The target is demethylmenaquinone methyltransferase from Chloroflexota.

Target sequence: MKNIENKSTFVSGLFGRISQKYDYLNTVMTAGRHHSWRKLAVKLGLPYKKGVAVDLATGTGDFSFELLNYETIDEVISLDITPEMLDIALDKARQKNMDQNVTWLVGDSHFLPFNNDSFVCATVGFGVRNFEDVPLAMSEIARVLKPGGKVVILEIVKPSNIIMSKIFFMYFRKITPLLGTLLARDRAAYTYLPDSVGNFMTSDELGNIMDQSGLKNVQIKKFALGSMAILIGEK

Starting minibinder sequence: MGFDFIILFDKDPIALFKLFLKKLGLKYLDFFFFVEKMREFMSSGLSPEEAYEKMDEALKEYRKENGLEA

Structure prediction before any mutation:
């Protein structure tokens, strides 16, 4: 309980400090590929029936906007614990003329303010590694999904290969803060990202949690030498 | 506790949130503030309908204090 509050408060403050450059940092850290991975993730999670989607840990809204490109998505409910991220997401939505189809909430993915069986699909982009209680968050996602609905998670994961894991750690620990210092002049914010790598799960560990939390038929697609994954679960 | 509070309304929470956003011209709804205030109002003896009316003023003040005007 105390650890959940402390980690959430620290993470919220951290992302508040870098929220204005969040999209640029994601592009640099993923070599520009996060947009095409988000497109693939949404495609894999599309429902057959029309309805409302939920985008959790929405950040600056990229998954929400990708969801709205599809006819089966009537609207998106987008939730983030960090209000500063939603300010940016709202400005982006207005620039894209998509603001009328998204509802923005400040909230906690461990305690979703929705009825059971509300959403045809759910997305989580780069948020799961920051959840204090991943099993609880996954069970809440399963609760709010309609039967047969899918959750799609795009996440940085710890590579299973020991050599690749060391290269992954070295990249995030040593290179990312240097780039952040040059670009954003907030070294403390970027140093946190490499320091959190030790808390990452492998894709198999996350998939097992999803399966144990009411999400079935878990599929895993890996990218970037095993450092990125799309995970798909069904209610 | 907070999720039981939402369920007790026996209403579509999504529709409710959209109503408040539109009625008050809010950028977004802060669910932590919303639940805390609803709990406070109802524990003081207000009916849900009375609490929703008071919520209008509470959200307007929250918006002003935090610069959330649309």
């Amino acid at each position: 309980m105390k650890n959940i509050e402390n980690k959430s408060t620290f993470v919220s403050g951290l992302f508040g400090r870098i929220s204005q450059k969040y999209d640029y940092l994601n592009t640099v850290m993923t070599a520009g590929r996060h947009h095409s991975w988000r497109k693939l993730a949404v495609k894999l999670g599309l429902p057959y029936k029309k309805g409302v989607a939920v985008d959790l840990a929405t950040g600056t809204g990229d998954f929400s906007f990708e969801l709205l490109n599809y006819e089966t998505i009537d609207e998106v409910i987008s939730l983030d614990i960090t209000p500063e991220m939603l300010d940016i997401a709202l400005d982006k939505a207005r620039q894209k003329n998509m603001d009328q189809n998204v509802t923005w909430l400040v909230g906690d993915s461990h305690f979703l303010p929705f009825n059971n069986d509300s959403f045809v699909c759910a997305t989580v982009g780069f948020g799961v590694r920051n959840f204090e209680d991943v099993p609880l968050a996954m069970s809440e996602i399963a609760r709010v999904l309609k039967p047969g609905g899918k959750v799609v998670i795009l996440e940085i994961v710890k590579p299973s290969n020991i050599i690749m894991s060391k290269i992954f750690f070295m990249y995030f620990r040593k290179i990312t803060p240097l780039l952040g210092t040059l670009l954003a002049r907030d070294r403390a914010a970027y140093t946190y990202l490499p320091d959190s790598v030790g808390n990452f799960m492998t894709s198999d560990e996350l998939g097992n949690i999803m399966d144990q939390s009411g999400l079935k038929n878990v599929q895993i697609k890996k990218f970037a030498l095993g450092s990125m994954a799309i995970l798909i679960g069904e209610k | 506790m907070g999720f039981d509070f939402i369920i007790l309304f026996d209403k579509d929470p999504i529709a409710l949130f959209k109503l408040f956003l539109k009625k008050l011209g809010l950028k977004y709804l802060d669910f932590f503030f919303f639940v805390e205030k609803m709990r406070e109002f109802m524990s003081s003896g207000l009916s849900p309908e009375e609490a929703y009316e008071k919520m209008d003023e509470a959200l307007k003040e929250y918006r002003k204090e935090n610069g959330l005007e649309a």

All structures and effects described here are a model's predictions, unverified by measurement.

## Mutant 1: Tyr28→Asn

Problem: If the binder loop edit Tyr28→Asn were made, would you expect a stronger or weaker binder?

Solution: Much weaker, by prediction. Tyr28 nestles against the target's Pro83, Leu86, Trp104 and Val106, whereas the mutant has no reliable placement. Small, polar asparagine probably cannot cover this hydrophobic patch. The starting design remains the parent sequence.

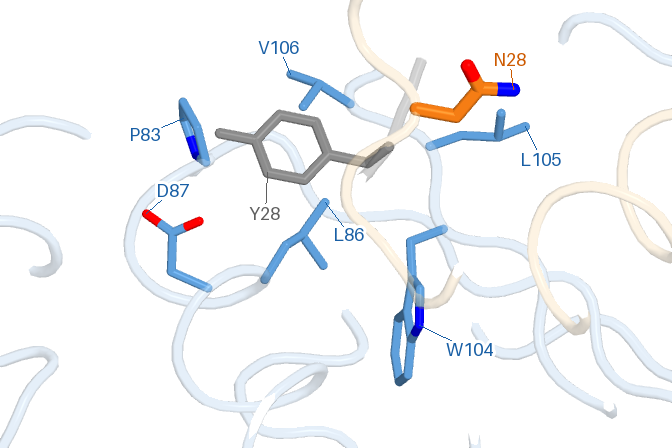
Tyr28→Asn overlaid on the earlier pose near Pro83, Leu86, Trp104 and Val106, with the old side chain gray, the new one orange and target residues blue. In every panel, a dashed line is a polar contact in that particular model; the text counts only contacts that most of the models share.

## Mutant 2: Asp56→Glu

Problem: Categorise Asp56→Glu, in binder helix 4: affinity-enhancing, affinity-reducing or affinity-neutral?

Solution: Predicted to be affinity-enhancing. Neither residue steadily touches the target, and the binder's Phe3 loses its contact with target Phe111, so contacts do not explain the gain. Glutamate's greater helix preference may help. This mutant becomes the parent sequence.

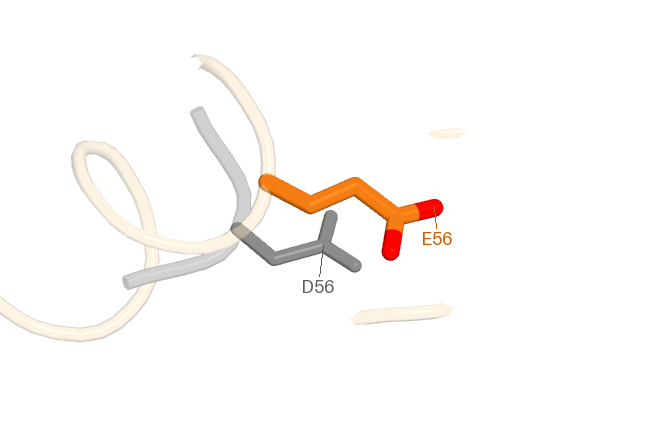
Asp56→Glu, with no target residue close enough to draw.

## Mutant 3: Phe32→Ile

Problem: Does Phe32→Ile, in helix 3, weaken the binder?

Solution: Yes, greatly, in the model. Phe32 lies against the target's Ile81, Val106, Gly107 and Asp108; with isoleucine, the complex becomes uncertain. This particular parent sequence may depend on the ring's reach. The edit is dropped.

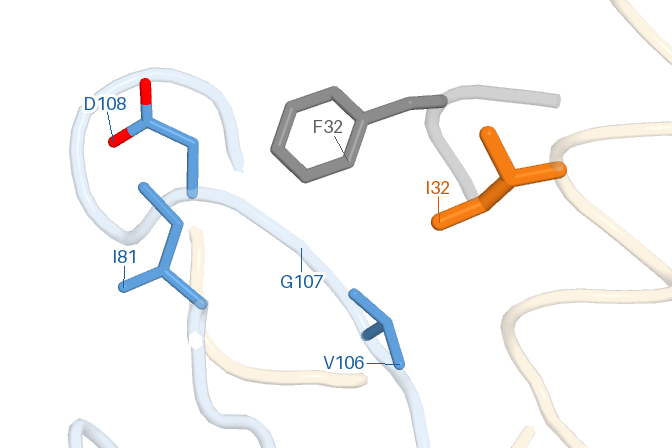
Phe32→Ile overlaid on the earlier pose beside target Ile81, Val106, Gly107 and Asp108.

## Mutant 4: Phe17→Glu

Problem: With Phe17→Glu in helix 2, would the binder lose grip on the target?

Solution: Yes, its predicted grip loosens sharply. Phe17 rests on the target's Leu105 and Pro113, and the mutant finds no convincing fit. Burying a charge against these nonpolar residues is probably costly, so phenylalanine stays.

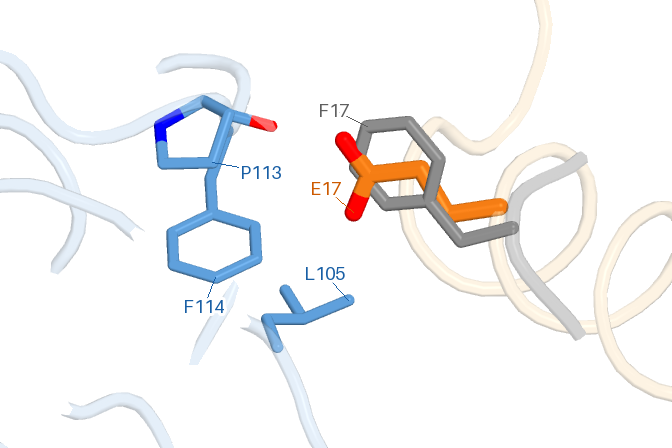
Phe17→Glu beside target Leu105, Pro113 and Phe114.

## Mutant 5: Lys18→Tyr

Problem: How does Lys18→Tyr, in helix 2, change affinity?

Solution: It is expected to lower it greatly. Lys18 forms a salt bridge with the target's Glu75 and leans on Thr103, while the mutant cannot be confidently positioned. Tyrosine lacks the positive charge, and its ring may fit poorly. Lysine is retained.

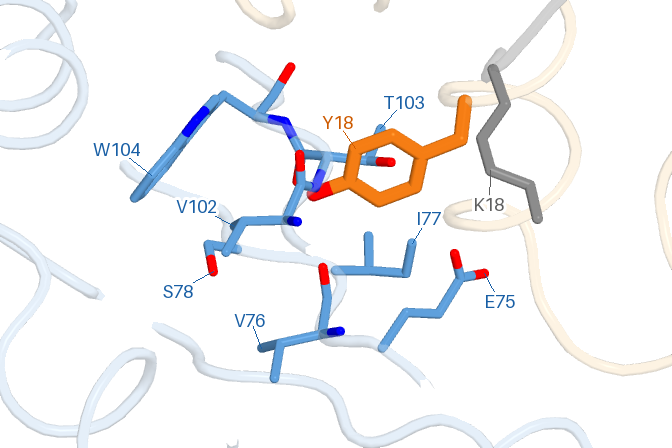
Lys18→Tyr overlaid on the earlier pose near target Glu75, Ile77 and Thr103.

## Mutant 6: Phe31→Thr

Problem: Would you call the helix 3 mutant Phe31→Thr a stronger or weaker binder?

Solution: Stronger, the model predicts. Threonine preserves phenylalanine's backbone-to-backbone hydrogen bond with target Val106 and its contact with Pro113. It also touches Leu105 and makes a side-chain hydrogen bond to the Val106 backbone. Nearby, the binder's Tyr28 now meets and hydrogen-bonds to target Asp87.

A small hydroxyl-bearing residue seems well suited to this strand edge, where backbone groups are available as partners. This is the new parent sequence.

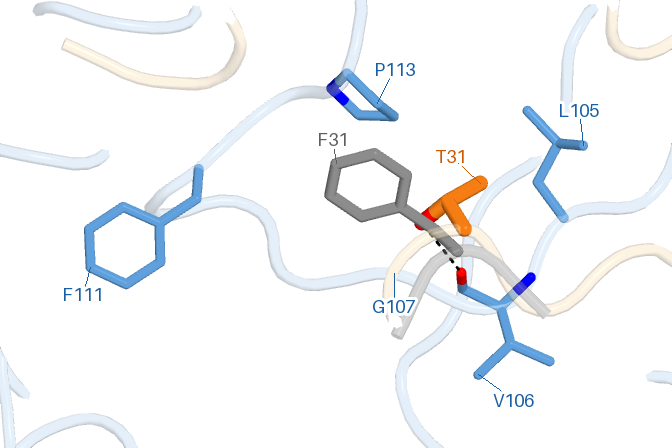
Phe31→Thr beside target Leu105, Val106 and Pro113.

## Mutant 7: Lys18→Tyr/Asp30→Met/Phe32→Met

Problem: Is Lys18→Tyr/Asp30→Met/Phe32→Met, spanning helix 2, the following loop and helix 3, affinity-enhancing, affinity-reducing or affinity-neutral?

Solution: Strongly affinity-reducing, as computed. In the parent sequence, Lys18 pairs with target Glu75, Asp30 touches Val106, and Phe32 covers Ile81 and Val106 through Asp108. The mutant has no dependable arrangement on the target. Lys18→Tyr was damaging alone and could suffice here, so the methionines cannot be judged separately. None of the edits is kept.

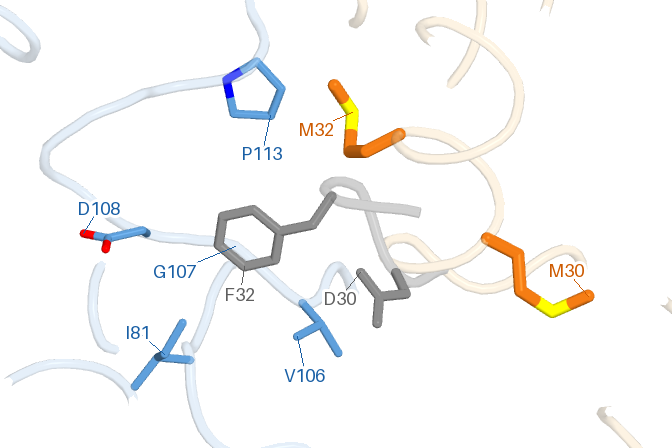
Asp30→Met and Phe32→Met overlaid on the earlier pose near target Ile81, Val106, Gly107 and Asp108.

## Mutant 8: Arg63→Ala

Problem: Does Arg63→Ala, in helix 4, make for a weaker binder?

Solution: No, it is predicted to be stronger. Neither residue keeps contact with the target, so the interface offers no explanation. Alanine favors helices and might steady the binder's fold. The edit joins the parent sequence.

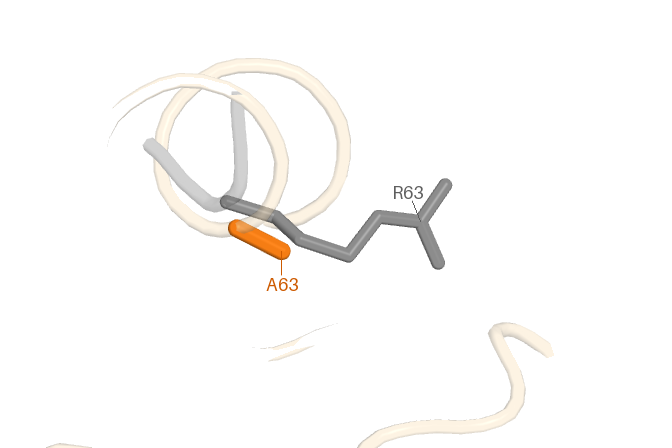
Arg63→Ala, with no target residue within drawing range.

## Mutant 9: Lys11→Tyr

Problem: Would Lys11→Tyr, in helix 1, loosen the binder's grip?

Solution: No, its modelled grip stays about the same. Lys11 has no consistent target contact in this parent sequence, while Tyr11 hydrogen-bonds through its backbone to target Asn115. Such a bond needs no particular side chain, so the ring probably adds little. Lysine stays.

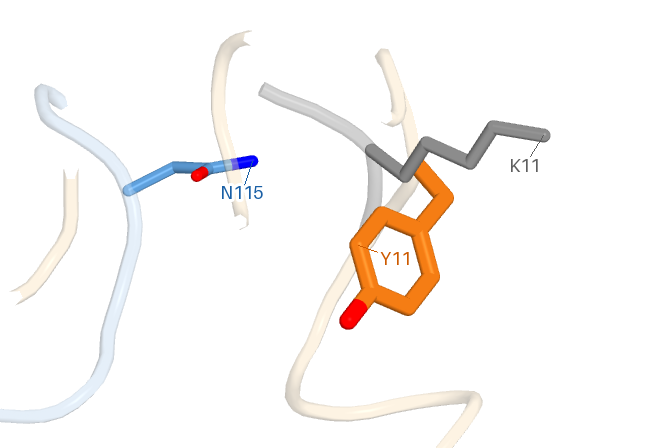
Lys11→Tyr near target Asn115.

## Mutant 10: Asp30→Glu

Problem: What does the loop edit Asp30→Glu do to affinity?

Solution: It lowers the predicted affinity. Both residues touch the target's Val106, so contacts leave the loss unexplained. Shorter aspartate may better support the backbone shape leading into helix 3, and it is retained.

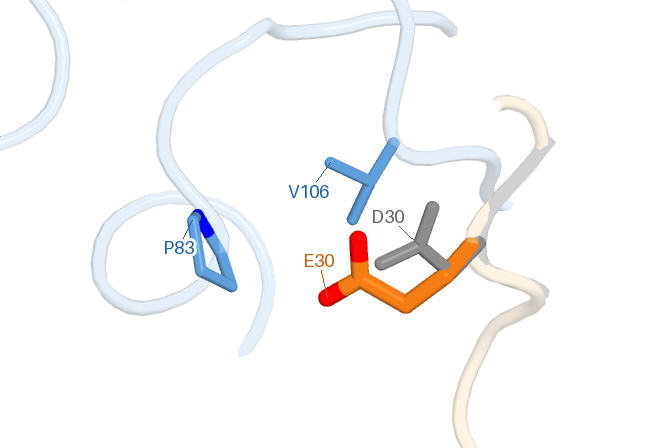
Asp30→Glu near target Pro83 and Val106.

## Mutant 11: Phe9→Ala

Problem: If Phe9→Ala were made in helix 1, would the binder be stronger or weaker?

Solution: Neither; the prediction is comparable to before. Neither residue engages the target steadily, which may be why the ring is dispensable. The parent sequence is unchanged.

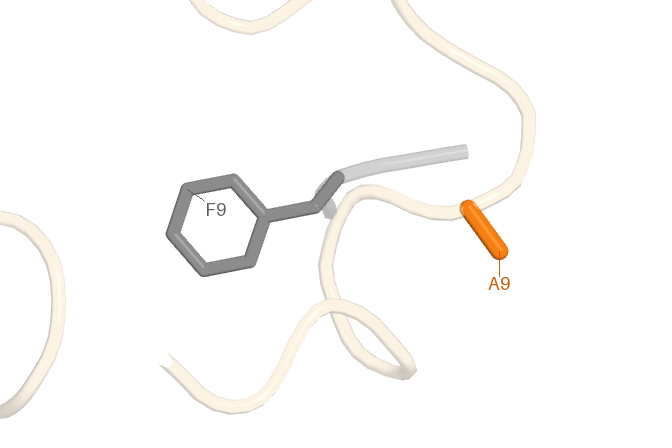
Phe9→Ala, with the old binder overlaid on the new pose and no target residue near enough to draw.

## Mutant 12: Asp10→Ser/Leu21→Met/Lys27→Tyr

Problem: Categorise the effect on affinity of Asp10→Ser/Leu21→Met/Lys27→Tyr, in helix 1, helix 2 and the following loop, respectively.

Solution: Affinity-reducing, according to the model. Ser10 makes a backbone hydrogen bond to target Asn115, where Asp10 had no steady contact. Met21 settles against target Thr103, whereas Leu21 only grazed Thr103 and Trp104. Tyr27 keeps lysine's contact with target Leu90 but forfeits the salt bridge to Asp87. The binder's Phe17 also loses touch with target Phe114.

The missing charge pair is a plausible cause, though no edit is tested alone. All three are discarded.

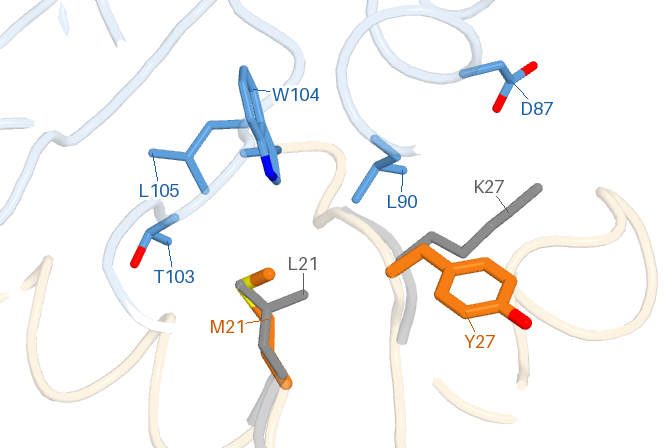
Lys27→Tyr and Leu21→Met near target Asp87, Leu90, Thr103 and Trp104.

## Mutant 13: Phe9→Tyr/Phe32→Ile/Met42→Lys

Problem: Is Phe9→Tyr/Phe32→Ile/Met42→Lys, with one edit in helix 1 and two in helix 3, a weaker binder?

Solution: Not weaker; stronger, by prediction. Positions 9 and 42 have no lasting target contacts before or after. Ile32 touches only target Gly107, giving up Ile81, Val106 and Asp108, while the binder's Tyr28 gains a hydrogen bond to the backbone of target Pro83.

Phe32→Ile was very harmful in mutant 3, so its effect appears to depend on context. Perhaps the bonds gained with Thr31 make the ring less necessary, or the accompanying edits compensate. No single edit can take the credit, and all three enter the parent sequence.

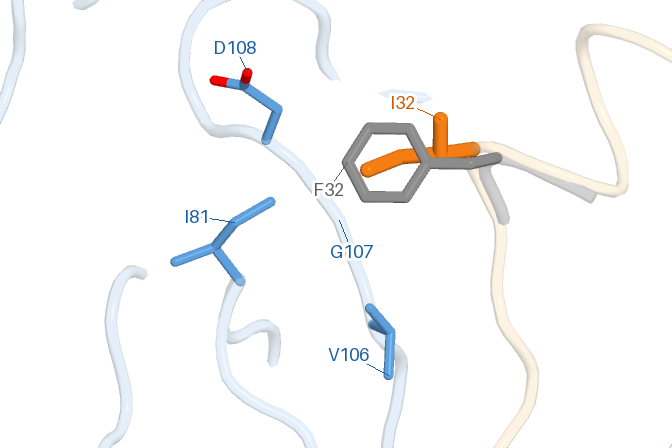
Phe32→Ile beside target Ile81, Val106, Gly107 and Asp108.

## Mutant 14: Ile14→Met

Problem: Would the helix 2 mutant Ile14→Met lose grip?

Solution: No, the expected grip is much the same. Both residues fit against the target's Ile77, Phe114 and Phe119, suggesting that this hydrophobic patch accepts either shape. Isoleucine stays.

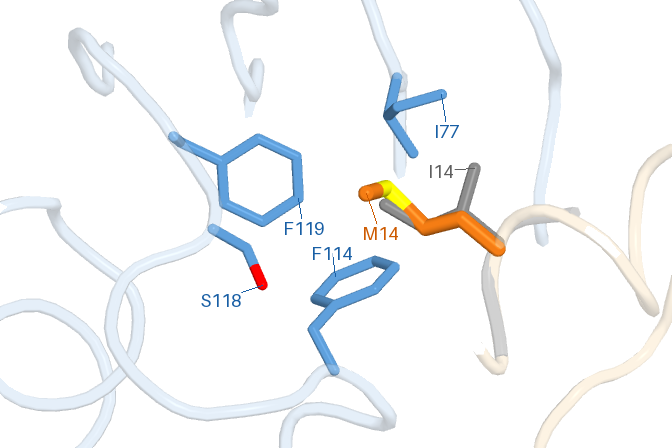
Ile14→Met beside target Ile77, Phe114 and Phe119.

## Mutant 15: Asp12→Asn

Problem: How does Asp12→Asn, in the loop before helix 2, change affinity?

Solution: Predicted affinity is essentially unchanged. Both residues merely brush target Asn115, so the charge probably matters little. The edit is not adopted.

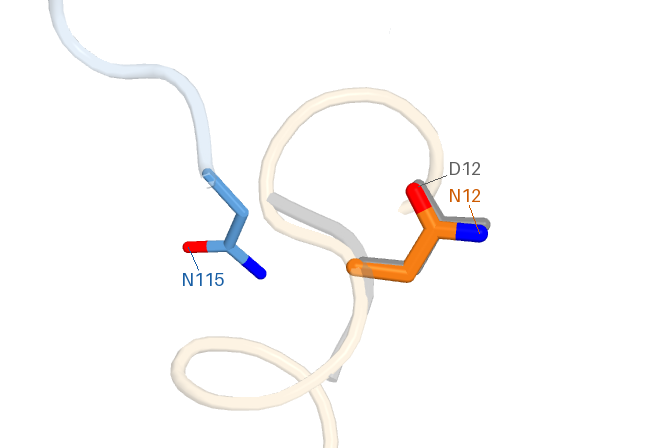
Asp12→Asn near target Asn115.

## What the target wants

The best design is mutant 13, carrying Phe9→Tyr/Phe31→Thr/Phe32→Ile/Met42→Lys/Asp56→Glu/Arg63→Ala. It has a confidently modelled interface and is predicted to bind far better than the starting design.

Final sequence: MGFDFIILYDKDPIALFKLFLKKLGLKYLDTIFFVEKMREFKSSGLSPEEAYEKMEEALKEYAKENGLEA

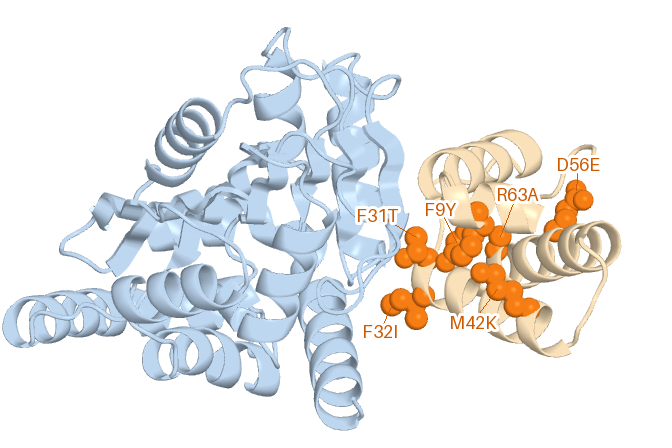
The final complex, with the target pale blue, the binder pale orange and side chains that differ from the start as orange spheres.

The predictions favor a binder that follows the target's strand edge, with Leu29 and Thr31 pairing backbone to backbone with target Trp104 and Val106. Threonine at 31 adds a side-chain bond, and aspartate is preferred to glutamate at 30. Binder Tyr28 covers the target's Pro83, Leu86, Leu90, Trp104 and Val106 while hydrogen-bonding to Asp87 and the Pro83 backbone.

They also favor nonpolar side chains on helix 2: phenylalanine at 17 against target Leu105 and Pro113, and isoleucine or methionine at 14 against Ile77, Phe114 and Phe119. Binder Lys18 supplies a positive charge for target Glu75, and Lys27 does so for Asp87, though its value is less certain. Positions 9, 11 and 12 appear tolerant, and edits away from the interface can help.

The predictions argue against a small polar residue at 28, an acid at 17, giving up either salt bridge, or replacing Phe32 without rechecking it in the surrounding sequence.